# Designing a minibinder against carbamoyl-phosphate synthase

The surface this binder covers is largely hydrophobic: a strand near the start of the target's chain, the helix that follows it, and neighbouring patches of aromatic and methionine side chains. The target is carbamoyl-phosphate synthase (glutamine-hydrolyzing) from Coriobacteriia, possibly just one domain of it. All structures and effects on binding described here come from a prediction model, not from laboratory measurement.

Target sequence: MPVFGICLGHQMISLACGAQMEKLKFGHRGGNQPVMNLVSRRVEITAQNHGFGLLFPSLGKLVPELSGGETEHAADGDLRVWVRRGIAPVVTNERFGRIRLTHVNLNDGTAEGIQLLDAPCFSVQYHPEASPGPTDAHYLFTAFTRLMDGEESYLDIDTAKDRLAGWNFAETAATETEEN

Starting binder, 68 residues: PRKVRILGKKFKRGGEKMTKEEKKELIELGKEVGEILEDIGPDFPEKLEELLDDDEDFDDAPIYVAED

Folding the sequences together gives this model.
């Protein structure tokens, strides 16, 4: 049964997967929160209102073959490492199989969206329907329609493979933009 | 034709504190989500209640579910 959760609905889905939720140092509030979609490599300006976020590493261990060869979560918990690598990483979850991180907040490197790869379920923390001004965030409702139709690539979930094919462009841009 | 249910839509919004009734409804919604997903992580009701107790960030909980 296809499922799409938004905001608190995303948090419920995450908790159902056994996740830990973490209190954000600074809550995300306002219509100007930049979020990277790791699947499409697009930045979205989002509307958010929440004080807790998903601790993505709590969902499970990385699947190296689908996570650019990485075996360990970032020690500081900053998910912008995946933005710099151009990768939507995948973990093995005890209850629901493979789970992909699909969205990251560019301000603080927190999780903003996930996709279950072995169940017809995805979610985002932000409000795609409530963004001020014109937004392309409506694609998530199109993605849900595709999921209902039984499409496997409803969010272009082969991004780990497709990212490898486009590795040099995204990796070069991320390296030049994100100095560490 | 496939129908879409919206669970958890239309909870009251804004900076108001969550009522005990709203919290109970959200906990039941979370259990329903877990049943739809065919499993629930350990301590899910307790973890959800803890999340809801910091309720200054109360917000909509839209969950779209396809039927059939």

The binder's second strand pairs with the target's backbone at Pro2, Phe4 and Ile6, while its two helices rest on the target's helix around Met12. Each design alters the current lead, the best binder so far. Residues belong to the binder unless assigned to the target.

## The paired strand and its neighbours

The first design has asparagine in place of Asp39, a loop residue salt-bridged to the target's Arg95, and tyrosine in place of Pro62, which pairs with the target's Ile6. It comes out ahead in the prediction and becomes the current lead. Asn39 trades the salt bridge for a hydrogen bond to that arginine's backbone, and Tyr62 keeps the pairing. Tyrosine generally suits a strand better than proline, though either substitution could explain the gain.

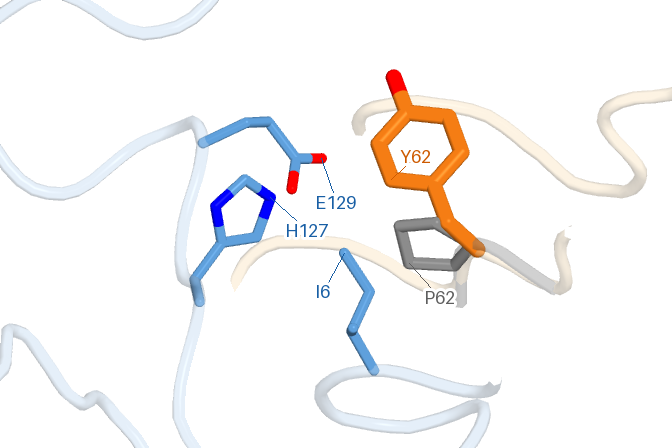
Tyrosine in place of Pro62 near the target's Ile6, His127 and Glu129, with the old side chain gray, the new one orange and target residues blue. Each close-up shows one of several predicted models, with close polar atoms joined by dashes; the text follows the consensus of the predictions, so the two can differ.

Next come glutamine in place of Val4, methionine in place of Leu48, serine in place of Ala61 and leucine in place of Tyr64. Val4 touches the target's Phe144 and Met148, Leu48 and Ala61 its helix, and Tyr64 its Ile6 and a cluster of phenylalanines. This is expected to be a much weaker binder. Most contacts survive, but Leu64 misses the target's Ile6 and Phe169, so poorer filling of the cluster may contribute.

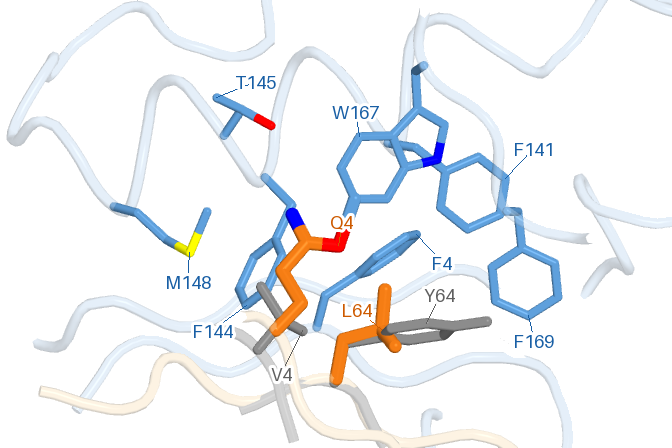
Leucine in place of Tyr64 and glutamine in place of Val4, with the target's Phe4, Phe141, Phe144, Met148 and Phe169.

Isoleucine in place of Leu37, which lies against the target's Phe96, is combined with phenylalanine in place of Tyr62, on the target's Ile6. The pair is predicted to be harmful. Ile37 additionally reaches the target's Val3 and Ala16, while Phe62 keeps its backbone bond but loses side-chain packing. These contacts leave the cause unclear.

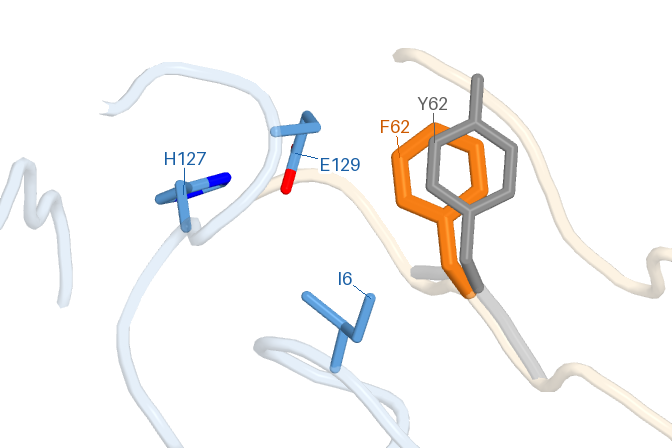
Phenylalanine in place of Tyr62, with the target's Ile6, His127 and Glu129.

Another design has serine in place of Gly14 and asparagine in place of Asp59, both grazing the target's Asn49. It adds lysine in place of Leu48, on the target's Met12 and Leu15, and arginine in place of Tyr62, on its Ile6. It falls far behind in the prediction, with no reliable bound arrangement. Placing positive charges against hydrophobic surface is a plausible cause.

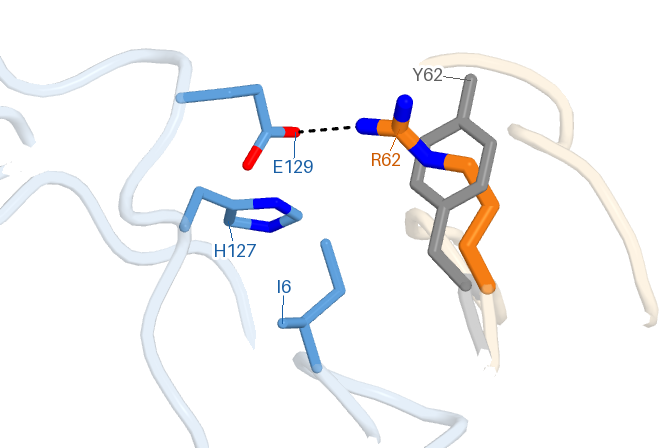
Arginine in place of Tyr62, with the target's Ile6, His127 and Glu129.

Histidine in place of Asp57 alters the partner of the target's Arg29. With it come valine in place of Ala61, tyrosine in place of Ile63 and aspartate in place of Tyr64, strand positions that touch the target's Leu8, its Gly9 and Ile13, and its phenylalanine cluster, respectively. The set is expected to reduce affinity sharply, and the binder finds no convincing placement. Burying aspartate among aromatic rings is probably costly, though that substitution is not isolated.

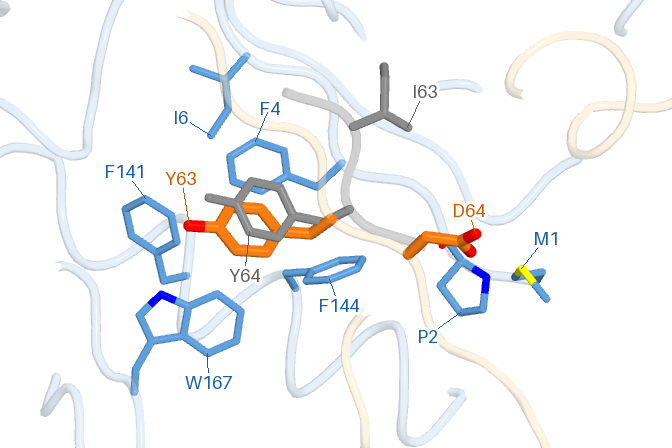
Aspartate in place of Tyr64 and tyrosine in place of Ile63, with the target's Phe4, Ile6, Phe141 and Phe144.

Phenylalanine in place of Tyr62 returns at the target's Ile6, now with asparagine in place of Asp54, which touches the target's Phe52. The combination is predicted to be harmless, and the lead stays. Asn54 keeps its contact and Phe62 its backbone bond. The tyrosine hydroxyl seems dispensable, which points to Ile37 as the likelier cause of the earlier loss.

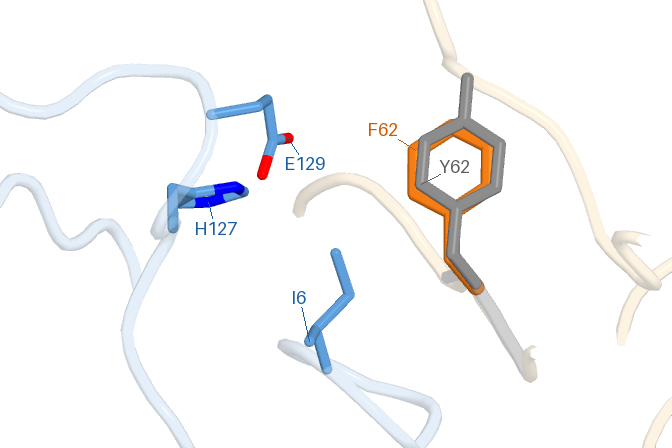
Phenylalanine in place of Tyr62, beside the target's Ile6, His127 and Glu129.

## The loop between the helices, and the flanking contacts

In the loop joining the binder's helices, alanine goes in place of Ile40, which touches the target's Ala16, and proline in place of Gly41, which only brushes its Ala16 and Arg95. This is expected to enhance affinity, and both substitutions enter the lead. Ala40 retains its contact, Pro41 settles against both target residues, and Asn39 gains a hydrogen bond from its own backbone to the target's Arg95. A stiffer, closer-fitting loop may be responsible.

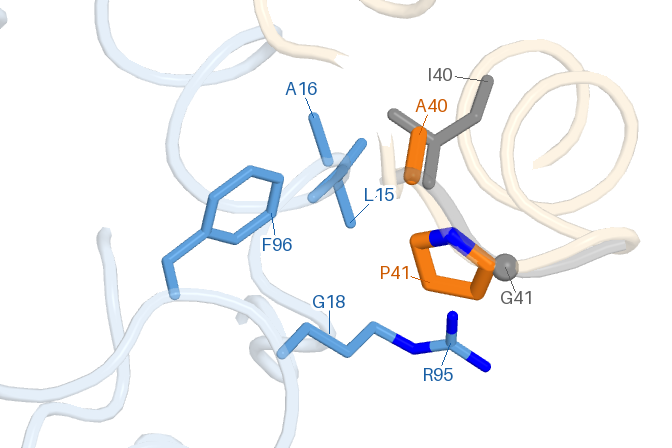
Proline in place of Gly41 and alanine in place of Ile40, with the target's Ala16, Arg95 and Phe96.

Glutamate in place of Asp54, on the target's Phe52, accompanies arginine in place of Ala61, on its Leu8. The design comes out behind in the prediction. Both contacts persist, but Leu26 leaves the target's Met12, and Asp55 loses its hold on the target's Gly51 and Phe52. Fitting the longer side chains may displace other parts of the binder.

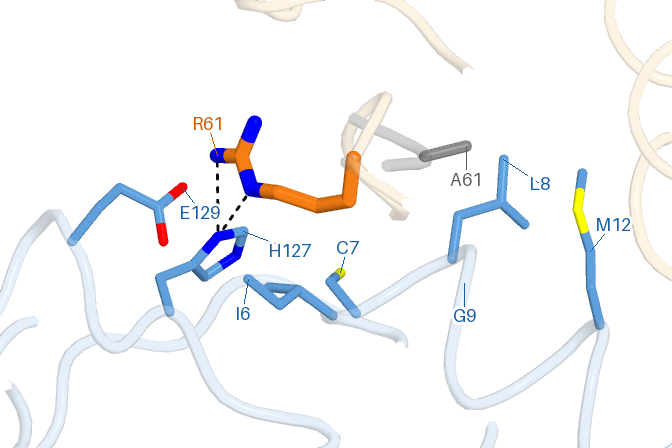
Arginine in place of Ala61, with the target's Leu8, Gly9, Met12 and Glu129.

Arg2 hydrogen-bonds to the target's backbone at Thr145 and Met148 and salt-bridges to its Asp149. Phenylalanine in place of Arg2 is tried with leucine in place of Ile6, isoleucine in place of Leu29 and valine in place of Ile63, residues touching the target's Thr177, Met12, and Gly9 and Ile13, respectively. This is expected to be a stronger binder and takes over as lead. Phe2 nestles against the target's Pro2 and Met148, Ile29 keeps its contact, and Leu6 and Val63 touch less. Hydrophobic packing may outweigh the arginine's polar bonds, but the credit cannot be divided.

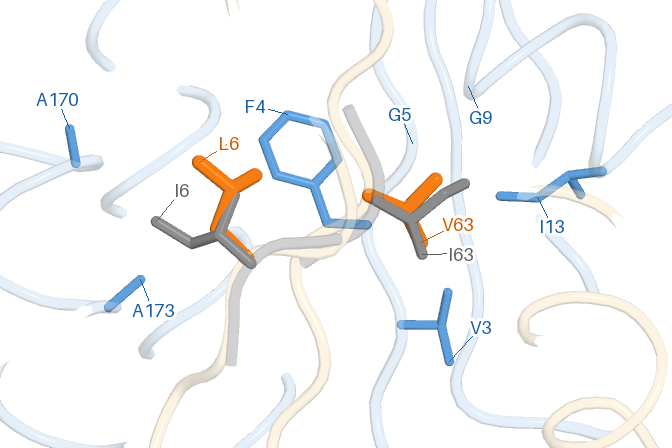
Valine in place of Ile63 and leucine in place of Ile6, with the target's Gly9, Ile13 and Ala173.

Two substitutions each add a carbon: glutamine in place of Asn39, bonded to the target's Arg95, and leucine in place of Val65, on its Met1. Together they are predicted to be harmful. Gln39 loses the bond to the arginine's backbone, and although Leu65 reaches the target's Val3, Ile36 and Val63 lose contacts. The shorter side chains may simply fit better.

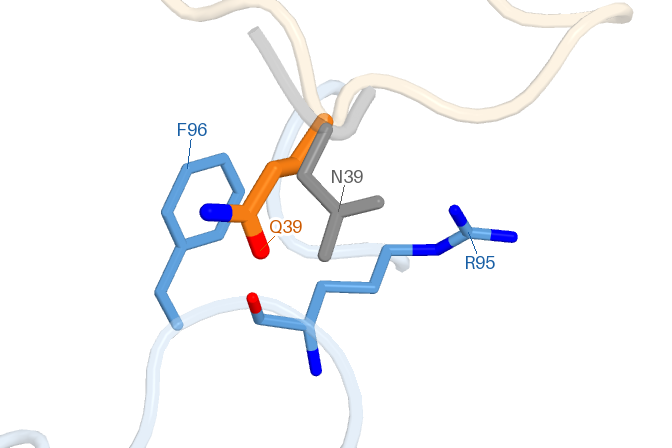
Glutamine in place of Asn39, with the target's Arg95 and Phe96.

## Along the strand and the loop before it

Threonine in place of Pro41, beside the target's Ala16 and Arg95, joins methionine in place of Val63, arginine in place of Tyr64 and glutamine in place of Glu67. These strand residues touch the target's Gly9, phenylalanine cluster and Met1, respectively. The design lands far behind in the prediction and yields no trustworthy complex. A charge in the aromatic cluster is again a suspect.

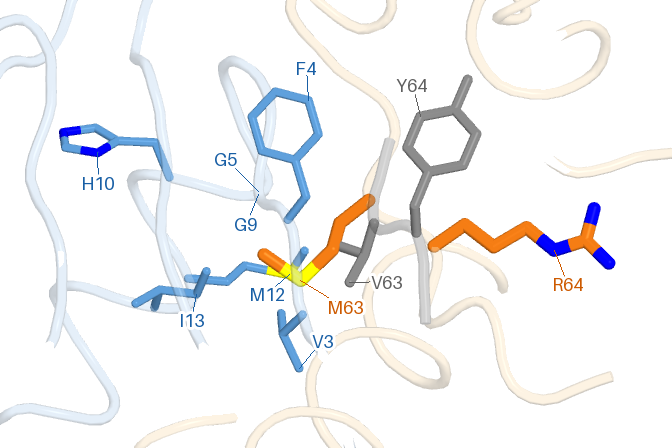
Arginine in place of Tyr64 and methionine in place of Val63, with the target's Phe4, Gly9 and Ile13.

With histidine in place of Asp54, on the target's Phe52, and valine in place of Tyr62, on its Ile6 and Glu129, predicted affinity is about unchanged and the lead stands. His54 keeps its contact, and Val62 still pairs with and packs against the target's Ile6. Position 62 apparently needs no ring.

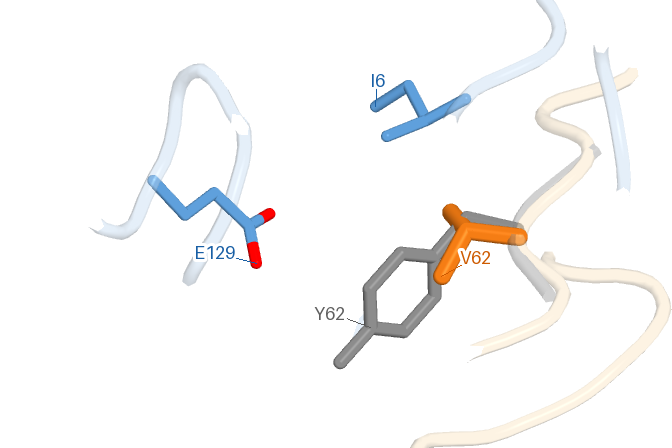
Valine in place of Tyr62, with the target's Ile6 and Glu129.

Tryptophan in place of Phe58, which skims the target's Asn49, comes with asparagine in place of Asp60, which bonds to the target's Leu8 backbone, touches its His127 and lies near its like-charged Glu129. The design comes out level in the prediction and is not adopted. Trp58 remains peripheral, while Asn60 keeps the backbone bond but loses the histidine contact. That loss may offset any relief from repulsion.

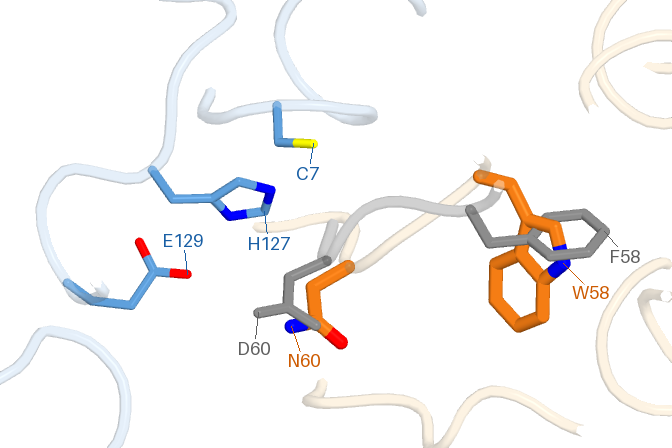
Asparagine in place of Asp60 and tryptophan in place of Phe58, with the target's Cys7, His127 and Glu129.

Tyrosine in place of Asp60, at that same site, is combined with glutamate in place of Phe2, phenylalanine in place of Leu6 and valine in place of Ile29. Phe2 touches the target's Pro2 and Met148, Leu6 grazes its Ala173, and Ile29 meets its Met12. The result is expected to be a weaker binder. Tyr60 and Val29 hold their contacts, but Phe6 makes no steady one and Glu2 loses the target's Pro2. Reduced hydrophobic coverage is one possible explanation.

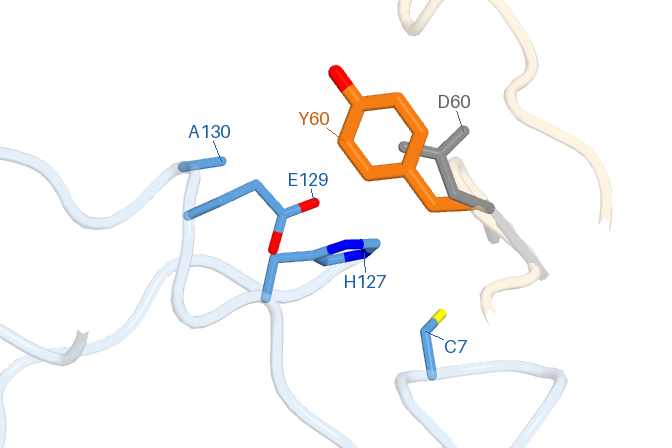
Tyrosine in place of Asp60, with the target's Cys7, His127 and Glu129.

## The outer loops and helix faces

One design puts leucine in place of Arg13, which has no lasting target contact, and leucine in place of Asp59, on the target's Asn49. It also has glycine in place of Asn39 and tryptophan in place of Ala40, by the target's Arg95 and Ala16. This is expected to reduce affinity. Leu59 reaches the target's Leu8 and His50, and Trp40 bonds through its backbone to the target's Arg95, but Gly39 gives up asparagine's hydrogen bonds and may loosen the loop.

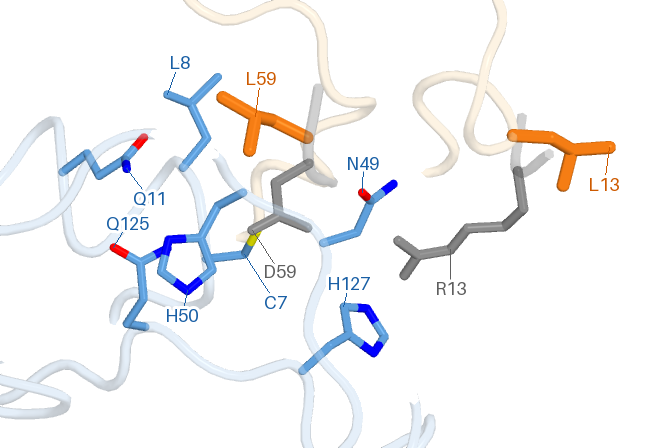
Leucine in place of both Asp59 and Arg13, with the target's Leu8, Asn49 and His50.

Lysine in place of Val4, on the target's Phe144 and Met148, and isoleucine in place of Glu67, on its Met1, are together predicted to be harmful. Lys4 abandons that patch for the target's Trp167, Ile67 makes no steady contact, and Tyr64 loses the target's Phe169. The patch probably prefers a nonpolar partner.

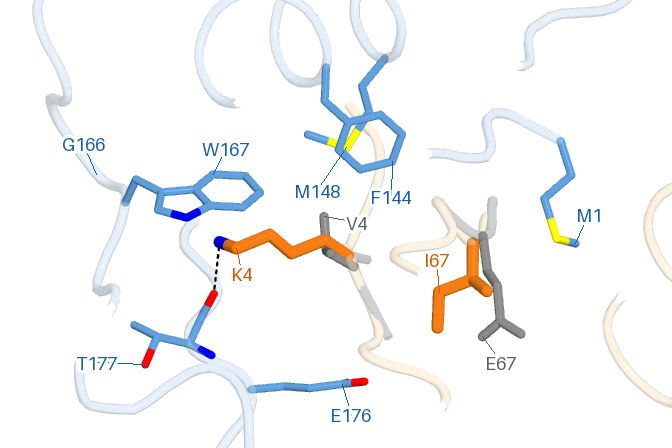
Lysine in place of Val4 and isoleucine in place of Glu67, with the target's Met1, Phe144, Met148 and Trp167.

Leucine in place of Ala40, on the target's Ala16, is paired with alanine in place of Lys47, which just reaches its Leu15. The design comes out behind in the prediction. Leu40 keeps its contact and gains a backbone bond to the target's Arg95, yet Phe44 slips off the target's Met12. Extra bulk in the loop may shift the adjoining helix.

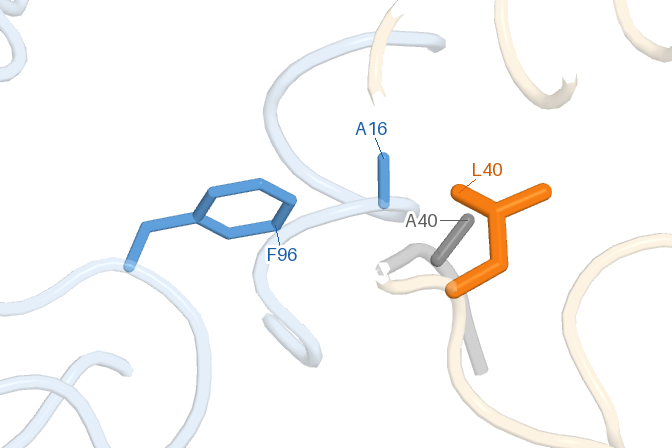
Leucine in place of Ala40, with the target's Ala16 and Phe96.

Phenylalanine in place of Leu37, against the target's Ile13 and Phe96, goes with glutamine in place of Leu48, against its Met12 and Leu15. The pair is predicted to be harmless but does not displace the lead. Phe37 also reaches the target's Val3, Ala16 and Cys121, while Gln48 loses the target's Leu15, and Leu26 and Leu52 shed contacts. Gains and losses may cancel.

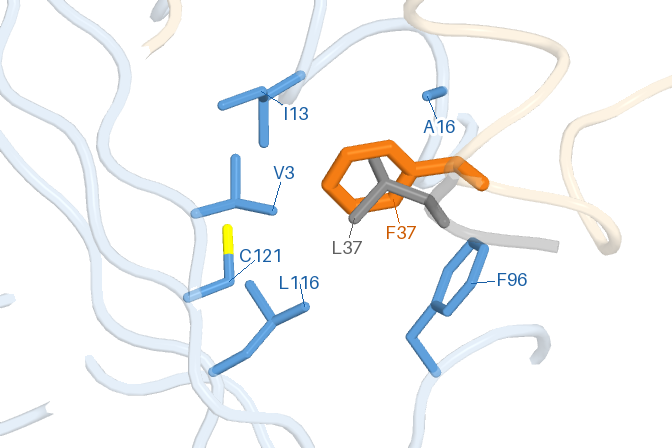
Phenylalanine in place of Leu37, with the target's Val3, Ile13, Ala16, Phe96 and Cys121.

## What this target wants

The best design carries Phe2, Leu6, Ile29, Asn39, Ala40, Pro41, Tyr62 and Val63. It comes out far ahead of the start in the prediction, with a confidently modelled interface.

Its sequence: PFKVRLLGKKFKRGGEKMTKEEKKELIEIGKEVGEILENAPPDFPEKLEELLDDDEDFDDAYVYVAED

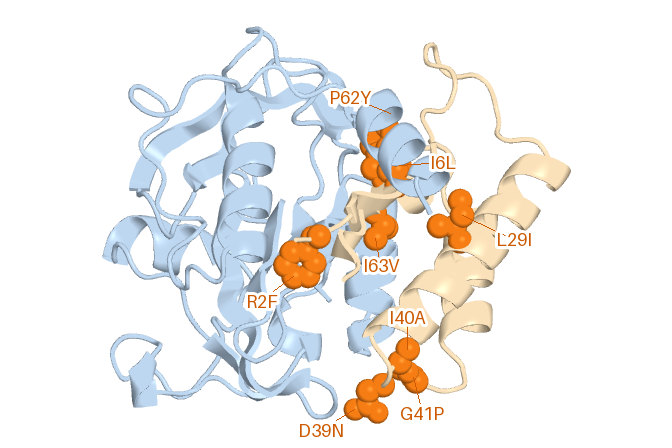
The final complex, with the target pale blue, the binder pale orange and side chains that differ from the start as orange spheres.

The predictions favor a strand whose backbone pairs with the target at binder positions 62, 64 and 66. Tyrosine, phenylalanine and valine all appear acceptable at 62. Tyr64 fills the target's phenylalanine cluster, and every design replacing it falls far behind in the prediction, though always alongside other substitutions. Nearby, Phe2 and Val4 provide nonpolar cover for the target's Met148.

Against the target's helix, the predictions favor hydrophobic side chains at 26, 29, 37, 44, 48, 51 and 52, with small Ala61 and Val63 alongside. The loop does best as Asn39, Ala40 and Pro41, combining hydrogen bonds to the target's Arg95 with a compact shape. Asp57 supplies a salt bridge to the target's Arg29, while 54 and 58 seem tolerant.

The predictions argue against charges at 2, 4, 48, 61, 62 and 64, bulk at 40, and lengthening or removing the side chain at 39, although each of these lessons comes from substitutions made in combination.